Mutating a minibinder against bacterial dihydrofolate reductase

A proline sits at the start of a helix on bacterial dihydrofolate reductase, offering its rigid, nonpolar ring to a 92-residue minibinder. Around it, the target presents a mixture of leucines, charged side chains and loop backbone.

The target sequence: MSEIILIAAIAQTNGVIGDRGKLPWSIPEDLKRFRQLTLNHTVIMGRKTWEFDLQKRPLNQRTNVIVSSQSLTSNLPNVEFVRSLSEAFDRSDEKLFVMGGASIYRQALEFVDRMELTIVEGDYNGDVYFLEWRDRLDEFQLVRSEQRNGYRFETYCR

The starting binder: SEEEEEFREEIDKLVEAVTKLFDRLEDKGGEINEEELKEAKRELKELKRRYRELKKKSEKFGNAEDEMYFKQLEKVLERIEELIDEFEEELQ

The predicted pose of the binder on its target:
Amino acid sequence: MSEIILIAAIAQTNGVIGDRGKLPWSIPEDLKRFRQLTLNHTVIMGRKTWEFDLQKRPLNQRTNVIVSSQSLTSNLPNVEFVRSLSEAFDRSDEKLFVMGGASIYRQALEFVDRMELTIVEGDYNGDVYFLEWRDRLDEFQLVRSEQRNGYRFETYCR
Amino acid sequence: SEEEEEFREEIDKLVEAVTKLFDRLEDKGGEINEEELKEAKRELKELKRRYRELKKKSEKFGNAEDEMYFKQLEKVLERIEELIDEFEEELQ
């Protein structure tokens, strides 16, 4: 069975994960961490993340799985389109990283084995939120916390 | 490619160096002395040079992930410069 991992950077105070198609913070170490965790694995994302955040350019050395209700196809070898998150999880890969956006995060929560979170401290304005991970915390154990200056990395497992 | 792999490693090293300088300045706060400030200015100048060189190289390899790195590195470098300016004013 594949390990389903939610990976996200989230503002601690209000759950902001985005503002008008970009991150409200600048944390290069988090981009490095994201790459190191996901390299050579499968990343699962929604159509809006694919089209607007990645501008239809796949993450190299990852299998990019895009969830869309539309019938989309790609001739790129590391890009696959599926019609639902259930279809995305019907794979034999060792690890499946759910990388957003908000709708995809919300749908994935009940299936997630591990959360790799960057908790960004301070107040941020944004128009995309994901707070629902907090509603599930009693189902998980915090197994690692790494404090940085203005943010921390937290790993939750069940 | 080998050239692209070296490029990726150089980006990772730049991220580490930028993060370390920022953390050091935040840790010092108002306790930074003139020698430490001069060193930070030299380091910032070198990091900006490395940033520009890598950004230019990225035109050859460019992808969405690289663009995210460069946008975020630029913002942190600007923040480092602001901190140095603030400390310099405090030292007069």
């Amino acid at each position: 069975m594949s390990e389903i991992i939610l990976i996200a950077a989230i503002a601690q105070t209000n759950g902001v994960i985005g503002d008008r198609g970009k991150l409200p913070w600048s944390i290069p170490e988090d981009l490095k961490r994201f790459r190191q965790l996901t390299l050579n694995h499968t990343v699962i994302m929604g159509r809006k993340t694919w089209e607007f955040d990645l501008q239809k350019r796949p993450l190299n050395q990852r299998t990019n799985v895009i969830v869309s209700s539309q019938s989309l196809t790609s001739n790129l070898p590391n890009v696959e389109f599926v019609r639902s998150l259930s279809e995305a999880f019907d794979r034999s890969d060792e690890k499946l990283f759910v990388m957003g956006g908000a709708s995809i995060y919300r749908q994935a929560l009940e299936f997630v084995d591990r959360m790799e979170l960057t908790i960004v401290e301070g107040d941020y304005n944004g128009d995309v939120y994901f707070l629902e991970w907090r509603d599930r915390l009693d189902e998980f154990q915090l197994v690692r916390s790494e404090q940085r200056n203005g943010y921390r990395f937290e790993t939750y497992c069940r | 490619s080998e050239e692209e792999e070296e490029f990726r490693e150089e980006i990772d090293k730049l991220v580490e160096a930028v993060t370390k300088l920022f953390d050091r300045l935040e840790d010092k706060g108002g306790e930074i002395n003139e020698e430490e400030l001069k060193e930070a200015k030299r380091e910032l100048k070198e990091l900006k040079r490395r940033y520009r060189e890598l950004k230019k190289k990225s035109e050859k390899f460019g992808n969405a992930e690289d663009e995210m790195y460069f946008k975020q590195l630029e913002k942190v470098l600007e923040r480092i410069e602001e901190l140095i300016d603030e400390f310099e004013e405090e030292l007069q």

Each variant below is made from the parent, meaning the best design so far, and compared with it. All structures and effects come from computation, and none from experiment.

The first mutation is A64→I, in the binder's third helix, where the alanine rests against the target's R57. It is predicted to be beneficial. Isoleucine keeps that contact and also reaches the target's L54, while the binder's M68 settles against the target's L31. The larger nonpolar side chain probably covers surface that a methyl group cannot reach. This variant becomes the parent.

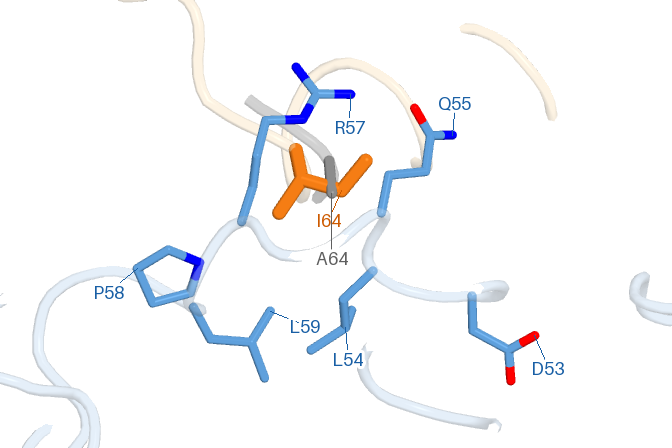
A64→I with the old side chain in gray, the new one in orange, and target residues including L54 and R57 in blue. The close-ups each come from a single predicted structure, whose polar contacts are dashed; the text follows the consensus of the predictions, so the two can differ.

Further along that helix, Q72→H replaces a glutamine that lies against the target's S26, P28 and L31 and hydrogen bonds to the backbone of its I27. The predicted effect is neutral, so the parent stays. Histidine makes the same contacts, although the binder's M68 loses its contact with L31. Both side chains can donate a hydrogen bond, which may let them fill the same role.

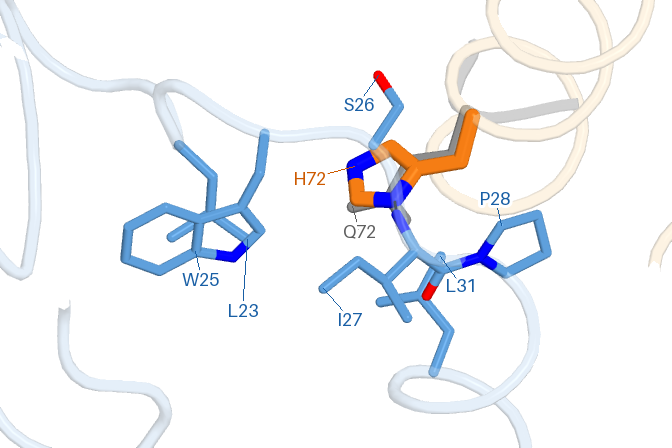
Q72→H beside the target's S26, I27, P28 and L31.

Next door, L73→Y puts a tyrosine in place of a leucine that touches the target's P28. This is predicted to be strongly deleterious, and leucine is retained. Tyrosine still meets P28, and the binder's V15 gains a contact with the target's E29, so the contacts do not explain the drop. Perhaps the bulkier ring fits poorly against the proline.

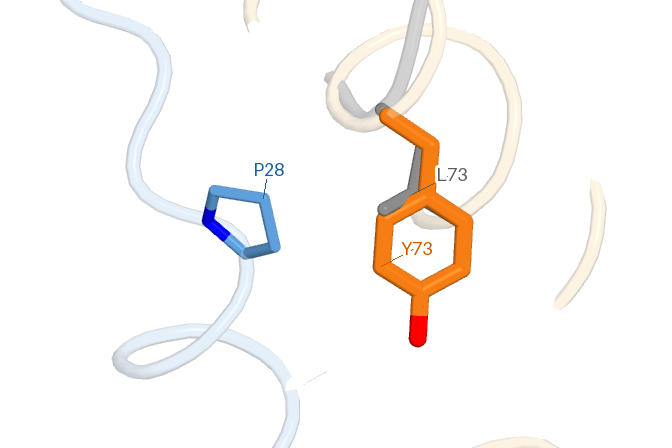
L73→Y next to the target's P28.

L73→W swaps the same leucine, resting on the target's P28, for tryptophan. Again the prediction is strongly deleterious, and the mutation is dropped. As with tyrosine, the P28 contact survives and the binder's V15 picks up E29. Aromatic rings often stack well on proline, but together these variants suggest that this spot suits a smaller, aliphatic side chain.

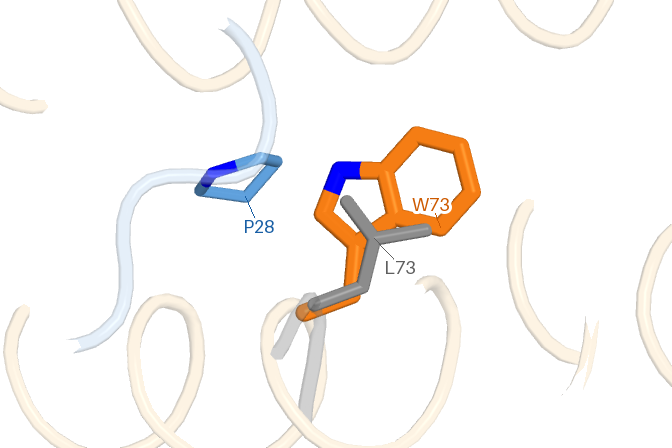
L73→W next to the target's P28.

The next variant pairs R8→Q with F22→H in the binder's first helix. R8 sits near the target's R35, another positive charge, while F22 has no lasting contact with the target. The pair is predicted to be beneficial, and both mutations are carried forward.

Q8 lies against R35 and hydrogen bonds to it, whereas H22 still has no regular partner on the target. Elsewhere, the binder's V15 and T19 gain contact with the target's E29, its D27 hydrogen bonds to the target's N149, and its V76 leaves the target's S26. Trading repulsion for a hydrogen bond is a plausible explanation, but neither mutation is tested alone, so the credit cannot be assigned.

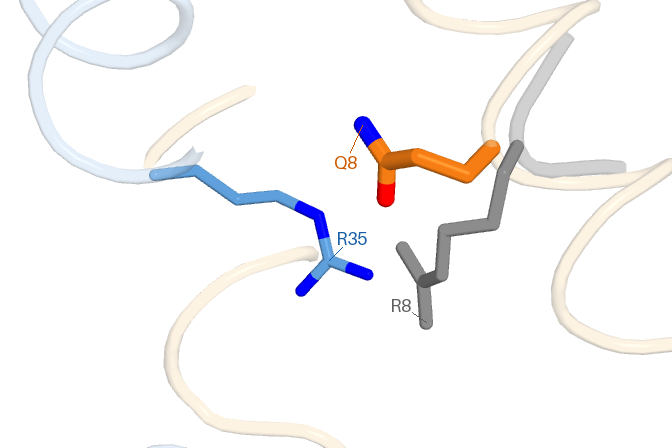
R8→Q alongside the target's R35.

D23→N removes the charge from a first-helix aspartate that touches the target's N149. It comes out as neutral in the prediction and is not kept. The asparagine only grazes N149, and the binder's V15 and T19 slip away from the target's E29, which suggests that these contacts contribute little.

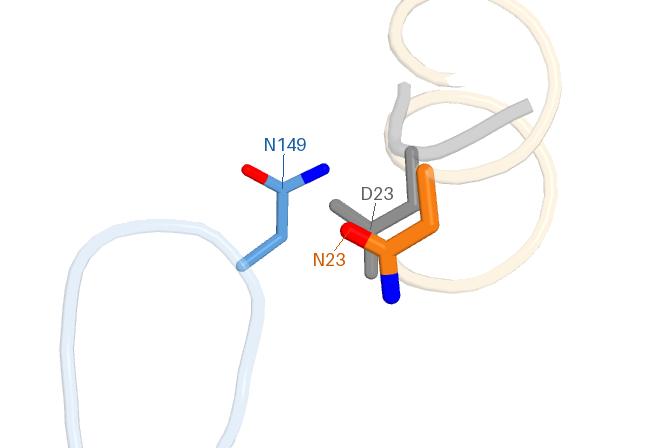
D23→N near the target's N149.

Q72→H now returns in the updated parent, where glutamine still meets the target's S26, P28 and L31 and bonds to the I27 backbone. The mutation is predicted to be neutral, leaving glutamine in place. Histidine reproduces these interactions, and the accompanying loss of the binder's V15 and T19 contacts with E29 has no evident cost.

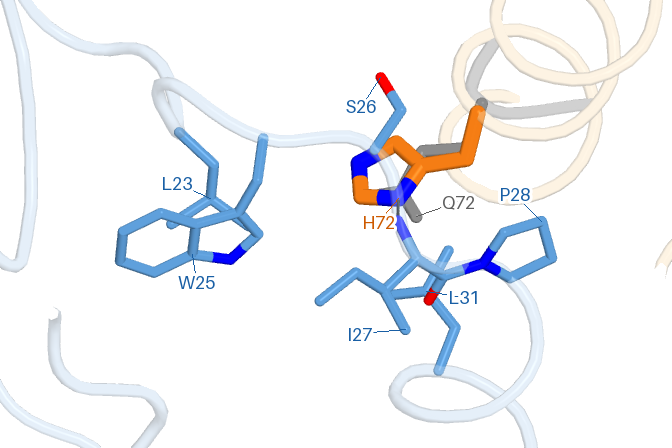
Q72→H with the target's S26, I27, P28 and L31 around it.

D27→E lengthens the first-helix aspartate that hydrogen bonds to the target's N149. The computed effect is neutral, and the parent is unchanged. Glutamate loses the bond and hardly meets N149, so that bond is probably worth little, as is common where water can take over a polar contact.

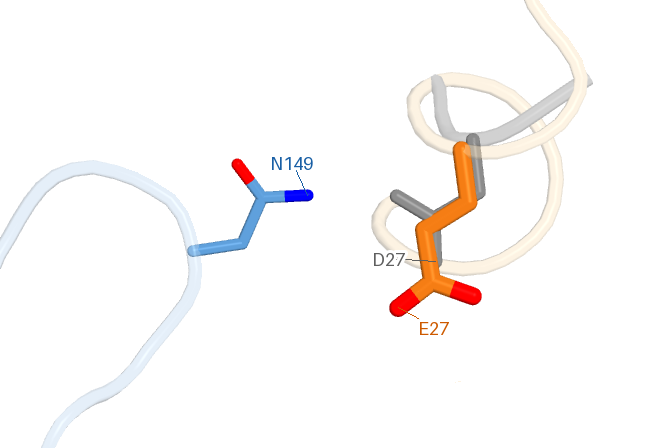
D27→E near the target's N149.

Back in the third helix, Y69→M replaces a tyrosine that leans on the target's L31 and K32 and hydrogen bonds to their backbone. Methionine is predicted to be beneficial here, giving a new parent. It gives up the backbone bonding but keeps both neighbors and adds the target's P28. The binder's V15 gains contact with K32, while its T19 leaves E29 and its E65 loses a salt bridge to the target's R35. A flexible, nonpolar chain may follow this surface closely enough to outweigh the lost polar interactions.

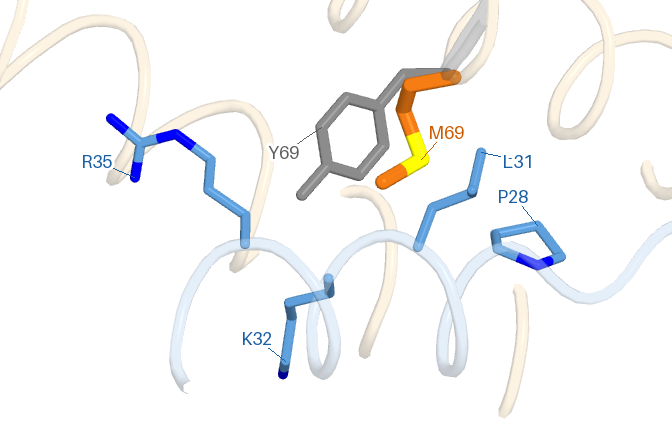
Y69→M among the target's P28, L31, K32 and R35.

E16→D shortens a first-helix glutamate that has no consistent contact with the target. The prediction is neutral, so glutamate remains. The aspartate does form a salt bridge with the target's K32, but the cost of stripping water from both charges may cancel their attraction.

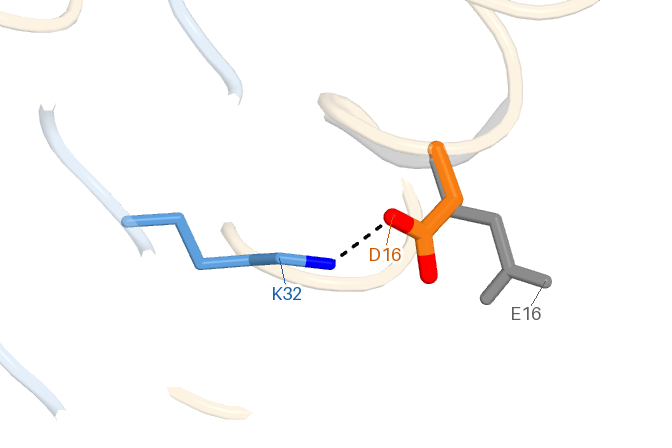
E16→D beside the target's K32.

M68→I and F87→I arrive together in the third helix. In the parent, M68 only brushes the target's L31, D53 and L54, and F87 makes no sustained contact. The combination is predicted to be neutral, and neither mutation is kept. I68 rests on L31 and I87 stays off the interface, while the binder's V15 and K75 lose touch with the target's K32 and S26, respectively. Gains and losses may offset each other, though the separate effects are unknown.

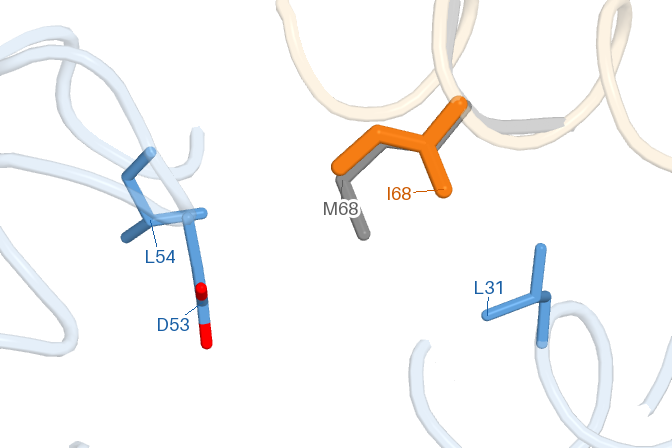
M68→I with the target's L31, D53 and L54.

K75→R exchanges one positive side chain for another where the third helix meets the target's S26. This swap is predicted to be neutral, and lysine stays. Arginine touches the same serine, apparently offering nothing that lysine does not.

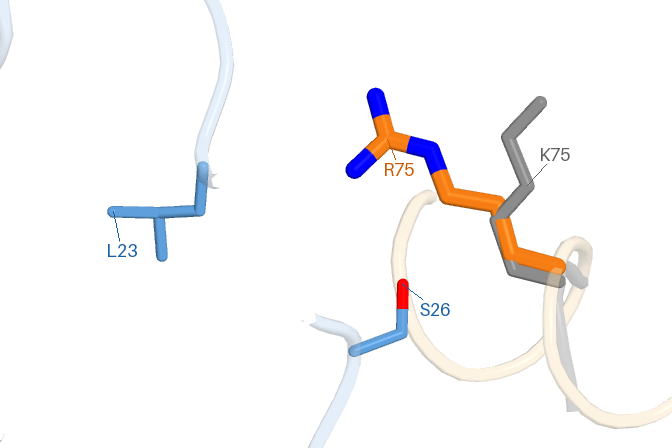
K75→R near the target's L23 and S26.

Q72→H is tried again, now with M69 nearby in the binder and the glutamine still engaging the target's S26, P28, L31 and I27 backbone. Once more the computed outcome is neutral, and the parent stands. Histidine preserves both the packing and the hydrogen bond. Agreement across different parents strengthens the inference that the two residues are interchangeable here.

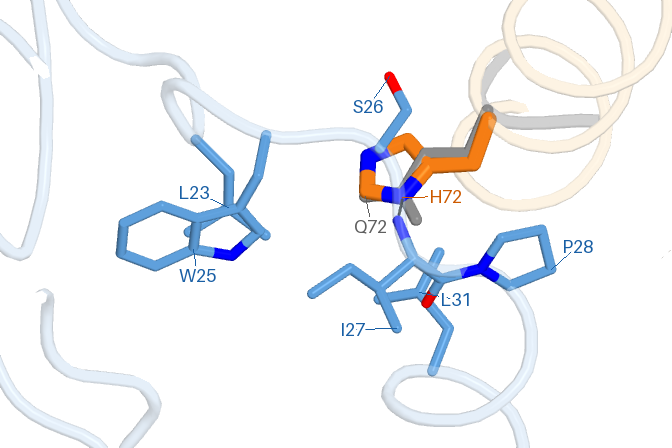
Q72→H against the target's loop residues W25, S26 and I27 and helix residues P28 and L31.

E26→K reverses the charge of a first-helix residue that makes only glancing contact with the target's N149. The reversal is predicted to be neutral and is left behind. Lysine lies against N149 and hydrogen bonds to its backbone, but the binder's D23 loses contact with that residue. One modest interaction may simply be replacing another.

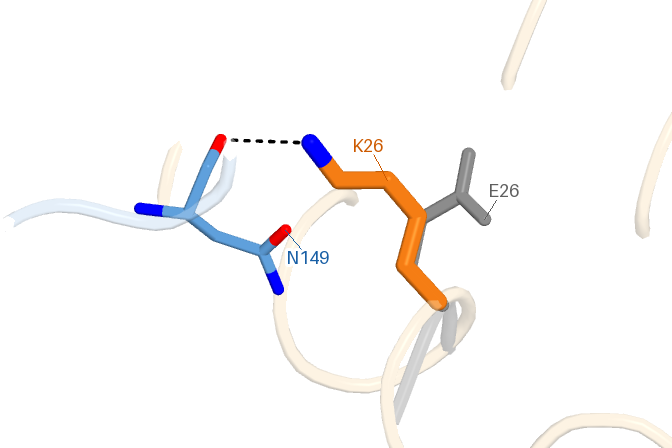
E26→K beside the target's N149.

E74→G removes a third-helix side chain with no stable partner on the target. Its predicted effect is neutral, so it is not adopted. Glycine makes no contact either, which likely explains the result, although glycine generally makes helices less stable.

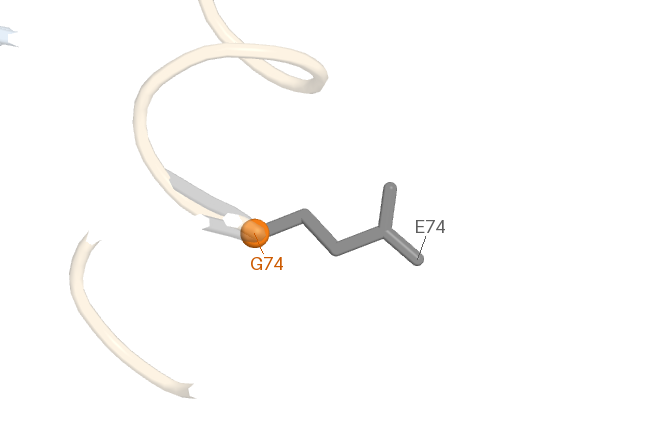
E74→G, with no target residue near enough to show.

The best design overall carries R8→Q, F22→H, A64→I and Y69→M. It is predicted to be far better than the starting binder, and its interface is modelled with confidence.

The final sequence: SEEEEEFQEEIDKLVEAVTKLHDRLEDKGGEINEEELKEAKRELKELKRRYRELKKKSEKFGNIEDEMMFKQLEKVLERIEELIDEFEEELQ

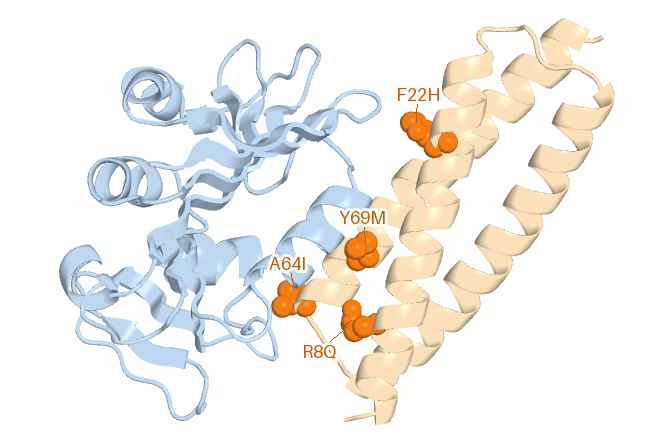
The final complex, with the target in pale blue, the binder in pale orange and the mutated side chains as orange spheres.

For this target, the predictions favor nonpolar, nonaromatic side chains along the binder's third helix: isoleucine at 64 against the target's L54 and R57, methionine at 69 across P28, L31 and K32, and leucine at 73 on P28. Position 72 accepts glutamine or histidine, either of which can pack while bonding to the target's I27 backbone. Neutral, polar glutamine at 8, facing the target's R35, is favored in combination with histidine at 22.

In the model, the binder's V15 and V76 also flank the proline, and its E65 and E67 form salt bridges with the target's R62 and R57, respectively, though no variant tests these positions. Adjusting polar contacts around the target's N149 or adding a salt bridge to its K32 brings no predicted gain. The predictions argue most clearly against large aromatic rings at binder position 73 and, more tentatively, against a positive charge facing the target's R35.